User: The target is HicB-like antitoxin of toxin-antitoxin system domain-containing protein.

Target sequence: MPKYVYPAIFDPNEHGGYTVTFPDLPGCVTEGDTLDEALKMAAEAMALHLYGMEEDGDEIPVPSNPVEVKLPEDASPGAFVTLIQARTEPIRDETQNRAIKKTLTIPKWLNDAAEKEGINFSQVLQYALKEQLGFVDKHFFNRYMMD

Starting binder: GIEELKKLFEKFKKAAKDPEKFQKYAKELVRLTRDVSVEDLEEFMEMVKDYAENSDDSEETKKYVKDNLYGILFLVLQKKRRQ

Predicted starting complex, target first:
Amino acid sequence: MPKYVYPAIFDPNEHGGYTVTFPDLPGCVTEGDTLDEALKMAAEAMALHLYGMEEDGDEIPVPSNPVEVKLPEDASPGAFVTLIQARTEPIRDETQNRAIKKTLTIPKWLNDAAEKEGINFSQVLQYALKEQLGFVDKHFFNRYMMD
Amino acid sequence: GIEELKKLFEKFKKAAKDPEKFQKYAKELVRLTRDVSVEDLEEFMEMVKDYAENSDDSEETKKYVKDNLYGILFLVLQKKRRQ
Repeated sequence: MPKYVYPAIFDPNEHGGYTVTFPDLPGCVTEGDTLDEALKMAAEAMALHLYGMEEDGDEIPVPSNPVEVKLPEDASPGAFVTLIQARTEPIRDETQNRAIKKTLTIPKWLNDAAEKEGINFSQVLQYALKEQLGFVDKHFFNRYMMD
Repeated sequence: GIEELKKLFEKFKKAAKDPEKFQKYAKELVRLTRDVSVEDLEEFMEMVKDYAENSDDSEETKKYVKDNLYGILFLVLQKKRRQ
């Protein structure tokens, strides 16, 4: 699975969370209100930024060695460097839109109820998988990034 | 609010090709959008999109704005909608 790993600077903000910047990706900036949220937002921001670079044919910067990353002069006390991992493959695969078949077994009562309601099994499965995987909403992304 | 975002946007245009200034302004942008409504942020994002598509500024400046601001604003908006 193709993955990117870049150092990020987590700088405490006045709201109990962190502002996240990437020394190698100057346009990639985000924040979270907790450490956990900041980690999630950092991975999402990095994935979207790198996806955009891939789509534009831009050169992908070589990641800095995290031990060589210097904190900015205006860094808050408690700022630190960590590594962020992200994948662009899920976004890219979705835009290429190659479908495959999956054979599944579900309880008969559930199948019968879903058929009576006219539920599209493929669409429900895709939605549930995207939620589990943490994918960005493609329609929303395309409206603001690709359209 | 929105007026502060517009002033900062003018600074981004002038900071094209200066990664240190851009990153400084990007951190300020993220901080300012914290207190901006979803509706105002959406209007600001449409303004940025319109600039990137229709402005008479150089293609280099317009690409710089597109490549670096859309992702930041998209995630800010996404975070606000989760809350």

Advisor: Every structure and effect on binding described here comes from computation, not experiment.

User: The first trial swaps K to W at position 63. The binder's lysine forms salt bridges with target D56 and D58. What happens?

Advisor: Predicted binding is weaker, so the swap is dropped. Tryptophan lies against both aspartates but cannot pair with their charges, the likely cost. Binder Q23 also loses its hydrogen bond to the backbone of target F22.

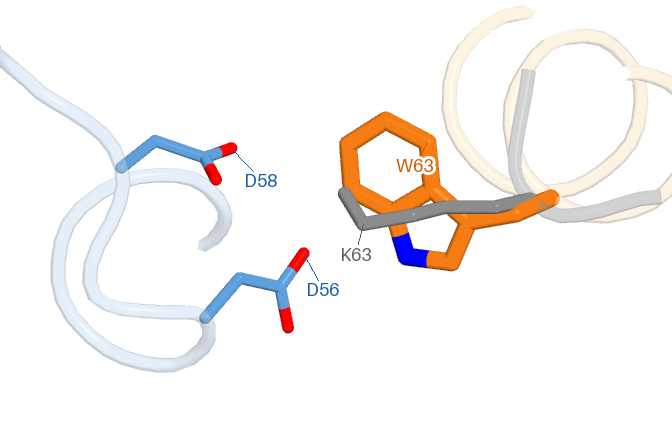
K to W at position 63 beside target D56 and D58, with the old side chain gray, the new one orange and target residues blue. The close-ups each come from a single predicted structure, whose polar contacts are dashed; the description keeps to bonds found in a majority of the models.

User: What about K to F at position 79? This lysine pairs with target D33 and rests against E37 and M41.

Advisor: The calculation strongly disfavors it. The binder cannot be placed reliably, so its new contacts are unknown. An uncharged ring probably suits this acidic patch poorly.

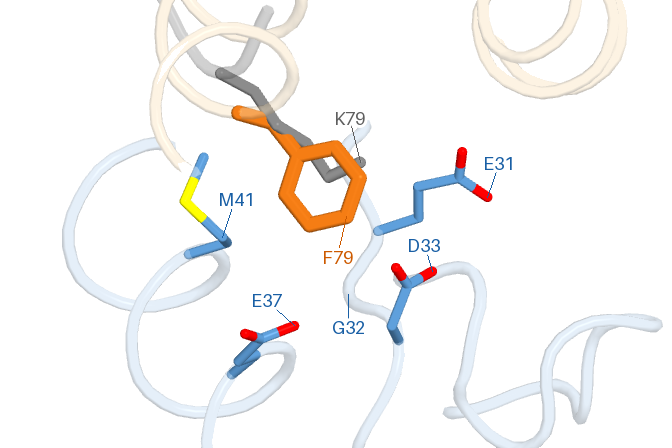
K to F at position 79, with target E31, G32, D33, E37 and M41.

User: And V to K at position 30, where valine sits against target V29, T30 and E31?

Advisor: Predicted binding is far weaker, and no dependable bound arrangement emerges. A long, charged side chain may not fit where compact valine meets the target strand.

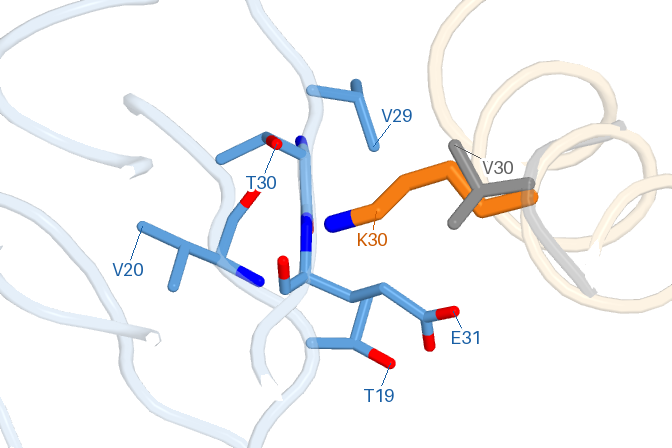
V to K at position 30, overlaid on the earlier pose, with target V29, T30 and E31.

User: Binder F74 touches target L48 and F140. How does F to L at position 74 fare?

Advisor: There is little computed change, so phenylalanine stays. Leucine meets target F140, F141 and Y144, apparently trading one hydrophobic fit for another.

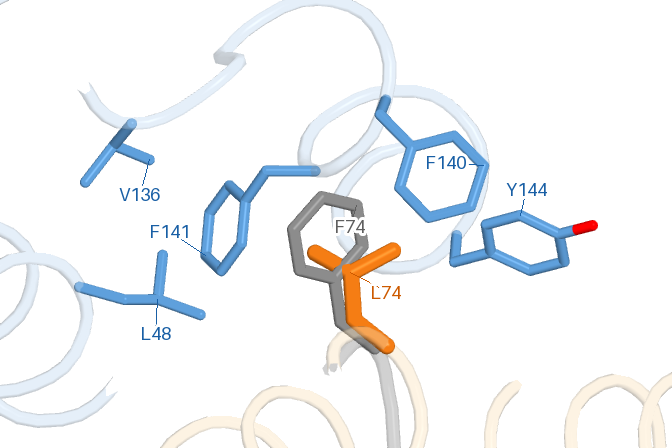
F to L at position 74, with target L48, F140, F141 and Y144.

User: What of L to V at position 75? Leucine lies across target E44, A45 and L48.

Advisor: The calculation has no real preference, and leucine remains. Valine keeps only target A45. Binder I72 gains contact with target G27, perhaps compensating, while binder R81 nears the similarly charged target R143.

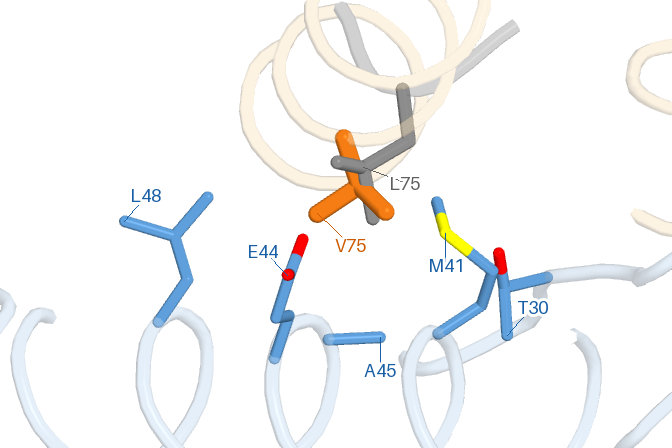
L to V at position 75, with target E44, A45 and L48.

User: This trial combines F to N at position 22 and Y to V at position 70. The old rings touch target G27 and M145, respectively.

Advisor: Predicted binding is about the same, and neither swap is kept. Asparagine meets target P26, while valine has no stable partner. Binder K27 and K79 gain contacts with target V29 and E31, respectively, which may offset the losses.

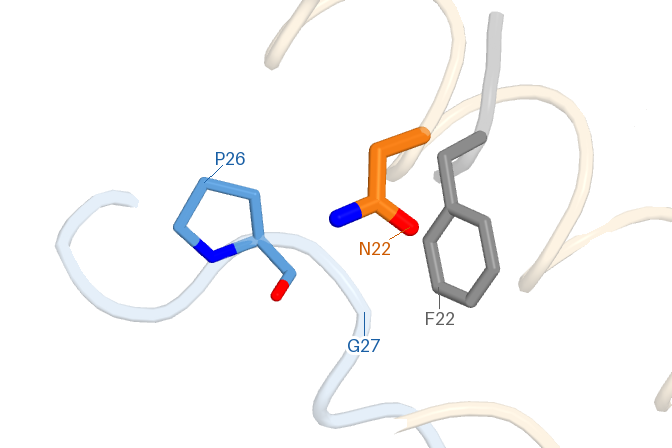
F to N at position 22, with target P26 and G27.

User: And Q to W at position 78, where glutamine only grazes target E44?

Advisor: It is computed to be unfavorable. Tryptophan reaches target F140, so the contacts alone do not explain the loss.

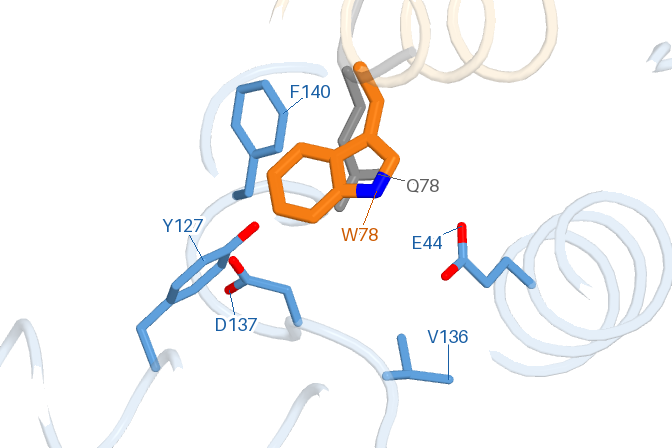
Q to W at position 78, with target E44 and F140.

User: What does Y to M at position 70 do? Tyrosine rests on target M145.

Advisor: Predicted binding is stronger, making this the best design so far. Methionine touches both target Y144 and M145. It probably adapts to them better than a rigid ring, while retaining the reach that valine lacks.

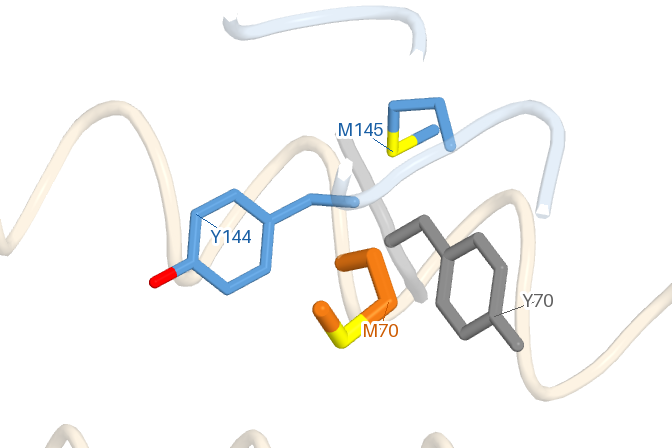
Y to M at position 70, with target Y144 and M145.

User: Next come K to V at position 63 and K to Q at position 66. Binder K63 pairs with target D56 and D58, while binder K66 brushes target Y144, M145 and D147.

Advisor: The pair is disfavored by the calculation. Valine has no lasting target contact, glutamine only skims target M145, and binder Q23 and N68 change or lose partners. The missing salt bridges are a plausible cause, though the swaps are not separated.

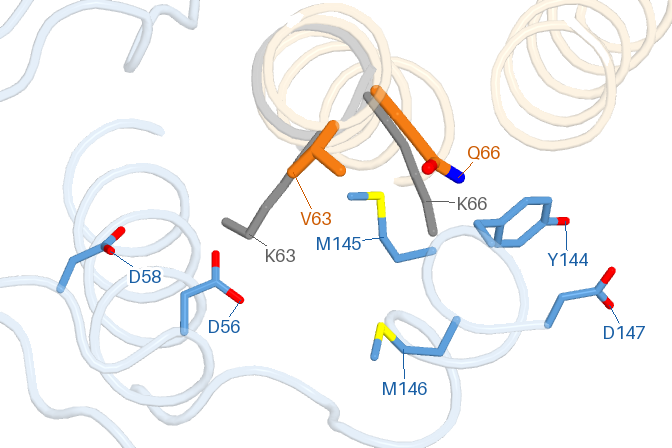
K to V at position 63 and K to Q at position 66, with target D56, D58 and M145.

User: How about E to D at position 46? Glutamate just reaches target Y144.

Advisor: Predicted binding hardly moves, so glutamate stays. Aspartate keeps the charge and the marginal contact, which probably explains why.

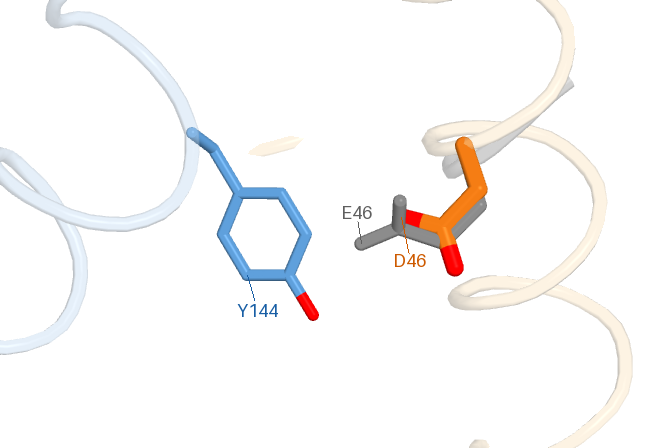
E to D at position 46, with target Y144.

User: What about K to R at position 63 with L to E at position 77? Lysine bridges to target D56 and D58, and leucine grazes target F140.

Advisor: Together they are computed to be highly unfavorable. Neither new residue holds a target contact, even though arginine stays positive. Lost salt bridges, a charge replacing a hydrophobic residue, or both could be responsible.

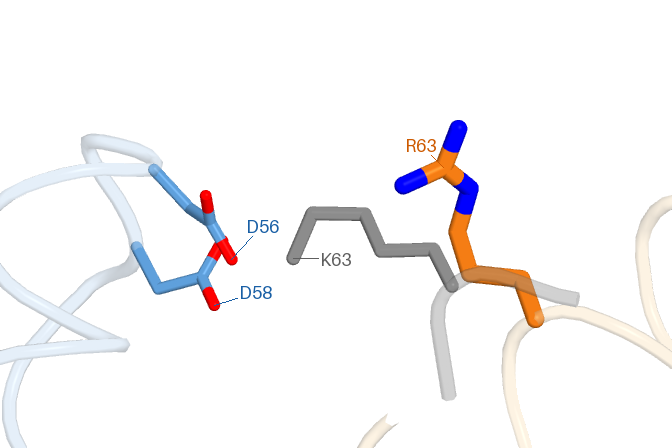
K to R at position 63, with target D56 and D58.

User: And P to E at position 19 with A to V at position 26? Proline sits on target P26, alanine on target V29.

Advisor: Predicted binding is much weaker, with no trustworthy placement of the binder. Valine may crowd a tight spot, or losing proline may disturb the helix's positioning, but neither swap can be singled out.

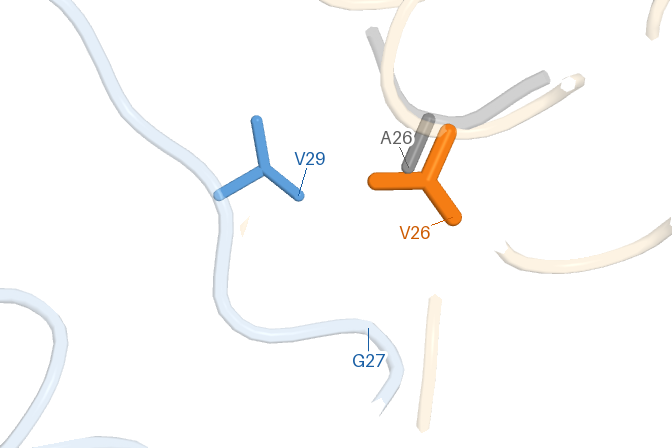
A to V at position 26, with target G27 and V29.

User: This trial pairs K to E at position 66 with R to A at position 82. Lysine brushes target Y144, M145 and D147. Arginine forms salt bridges with target E44 and E131, near the positive target K40.

Advisor: The calculation disfavors the combination. Both positions lose touch with the target, and binder Q83 loses its hydrogen bond to target D33. Arginine's salt bridges may outweigh the nearby repulsion, although the new glutamate could also contribute.

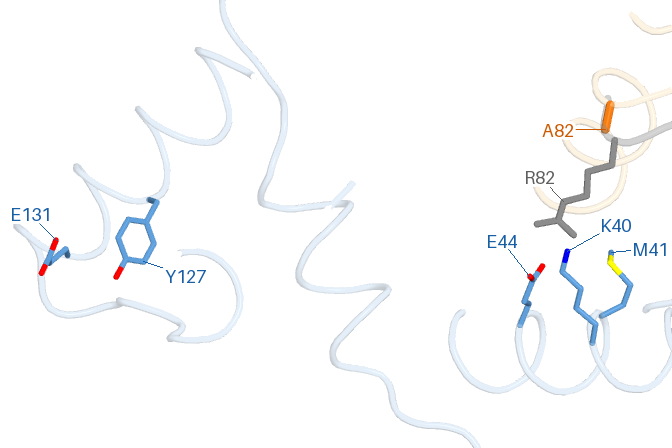
R to A at position 82, with target K40, E44 and E131.

User: What follows from I to D at position 72? Isoleucine lightly touches target G27 and V29.

Advisor: It is computed to be very unfavorable, and the bound arrangement is uncertain. Aspartate may put a charge in nonpolar surroundings or destabilize the binder's helix.

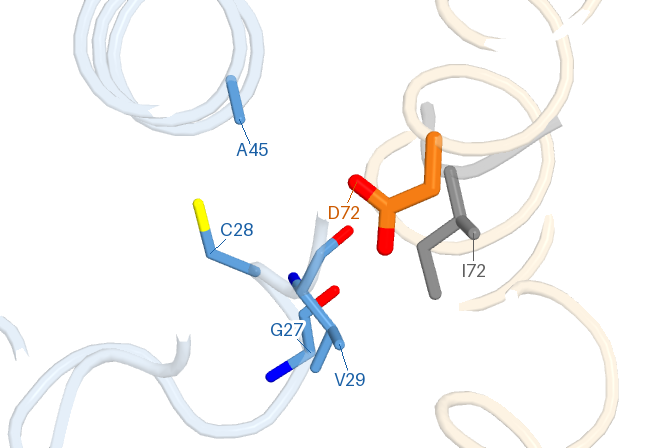
I to D at position 72, overlaid on the earlier pose, with target G27 and V29.

User: And N to Q at position 68, where asparagine lies against target G27?

Advisor: Predicted binding is essentially unchanged, so asparagine stays. Glutamine skims target P26, G27, C28 and H49, and some packing elsewhere is lost. Either amide seems acceptable.

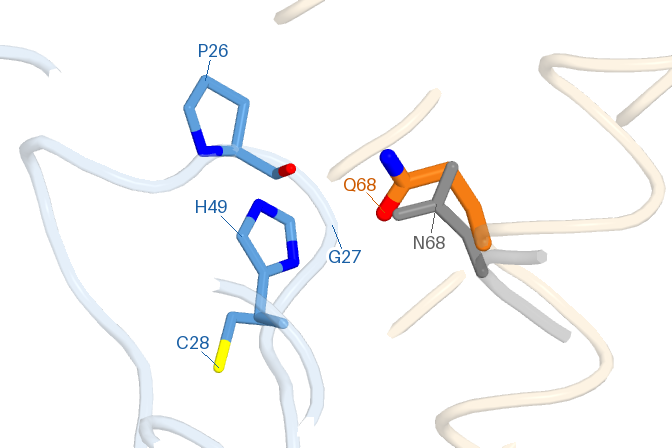
N to Q at position 68, with target P26, G27, C28 and H49.

User: What about R to H at position 34 with G to R at position 71? Binder R34 touches and hydrogen-bonds to target H15 and pairs with target E31 and D33. Glycine grazes target L48 and M145.

Advisor: The calculation strongly favors the pair, and both join M70 in the best design so far. Histidine stays against target H15 and hydrogen-bonds to target D33. The new arginine lies on target L48 and H49, and binder K79 gains a salt bridge to target E31. Arginine may fill space that glycine leaves empty, while histidine may free E31 for the lysine, but the credit cannot be divided.

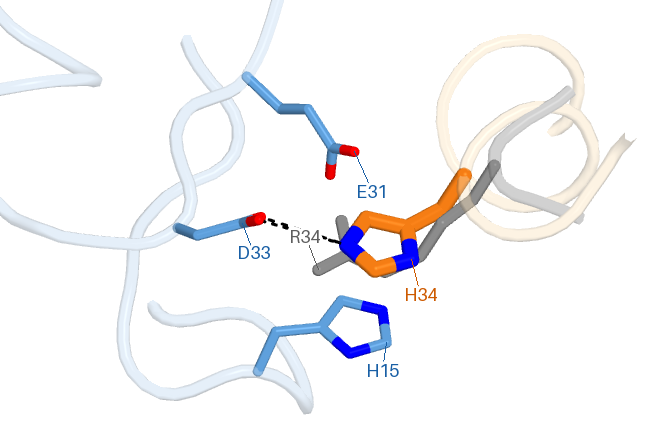
R to H at position 34, with target H15, E31 and D33.

User: How do F to Y at position 74 and K to R at position 79 fare? Phenylalanine touches target L48. Lysine lies along target E31, G32, E37 and M41, with salt bridges to E31 and D33.

Advisor: Predicted binding is weaker, so neither is kept. Tyrosine moves to target V136, D137 and F140, hydrogen-bonding to the D137 backbone. Arginine retains both salt bridges, adds one to target E37 and hydrogen-bonds to the target E31 backbone. These added interactions leave the decline unexplained.

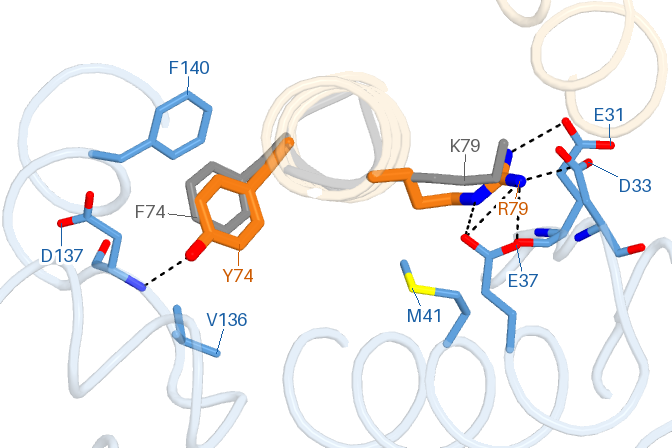
F to Y at position 74 and K to R at position 79, with the old binder overlaid on the new pose, beside target E31, D33, E37, D137 and F140.

User: Which design is best overall?

Advisor: It carries R to H at position 34, Y to M at position 70 and G to R at position 71. Its predicted binding is far stronger than the starting design's, and its interface is modelled with confidence.

Final binder: GIEELKKLFEKFKKAAKDPEKFQKYAKELVRLTHDVSVEDLEEFMEMVKDYAENSDDSEETKKYVKDNLMRILFLVLQKKRRQ

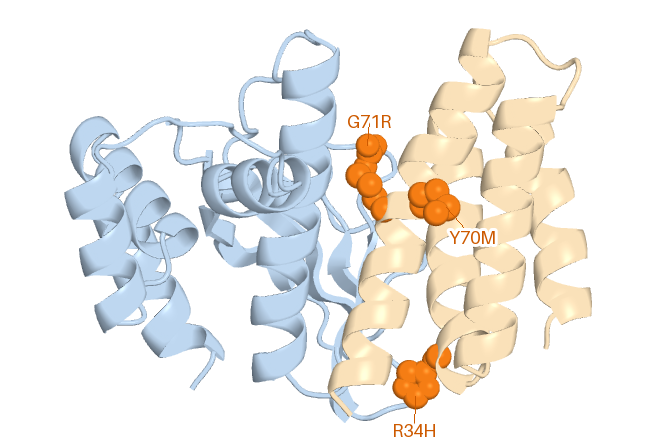
The final complex, with the target pale blue, the binder pale orange and the changed side chains as orange spheres.

User: What does this target want from a binder?

Advisor: The predictions favor positive side chains facing its acidic patches: binder K63 at target D56, K79 at target E31 and D33, and probably R82 at target E44. Charge alone may not suffice, since arginine at 63 or 79 is disfavored, though each comes with a second swap.

They also favor close packing. Compact, nonpolar binder A26 and V30 meet the strand around target V29, while hydrophobic F74 and L75 cover target L48, with leucine tolerated at 74 and valine at 75. Flexible methionine is preferred at 70, although it is not a main contact in the final complex. Binder H34, by target H15 and D33, and R71, on target L48 and H49, are favored as a pair.

The predictions argue against aromatic replacements for the lysines at binder positions 63 and 79, tryptophan at 78, and charged residues in place of nonpolar V30 or I72.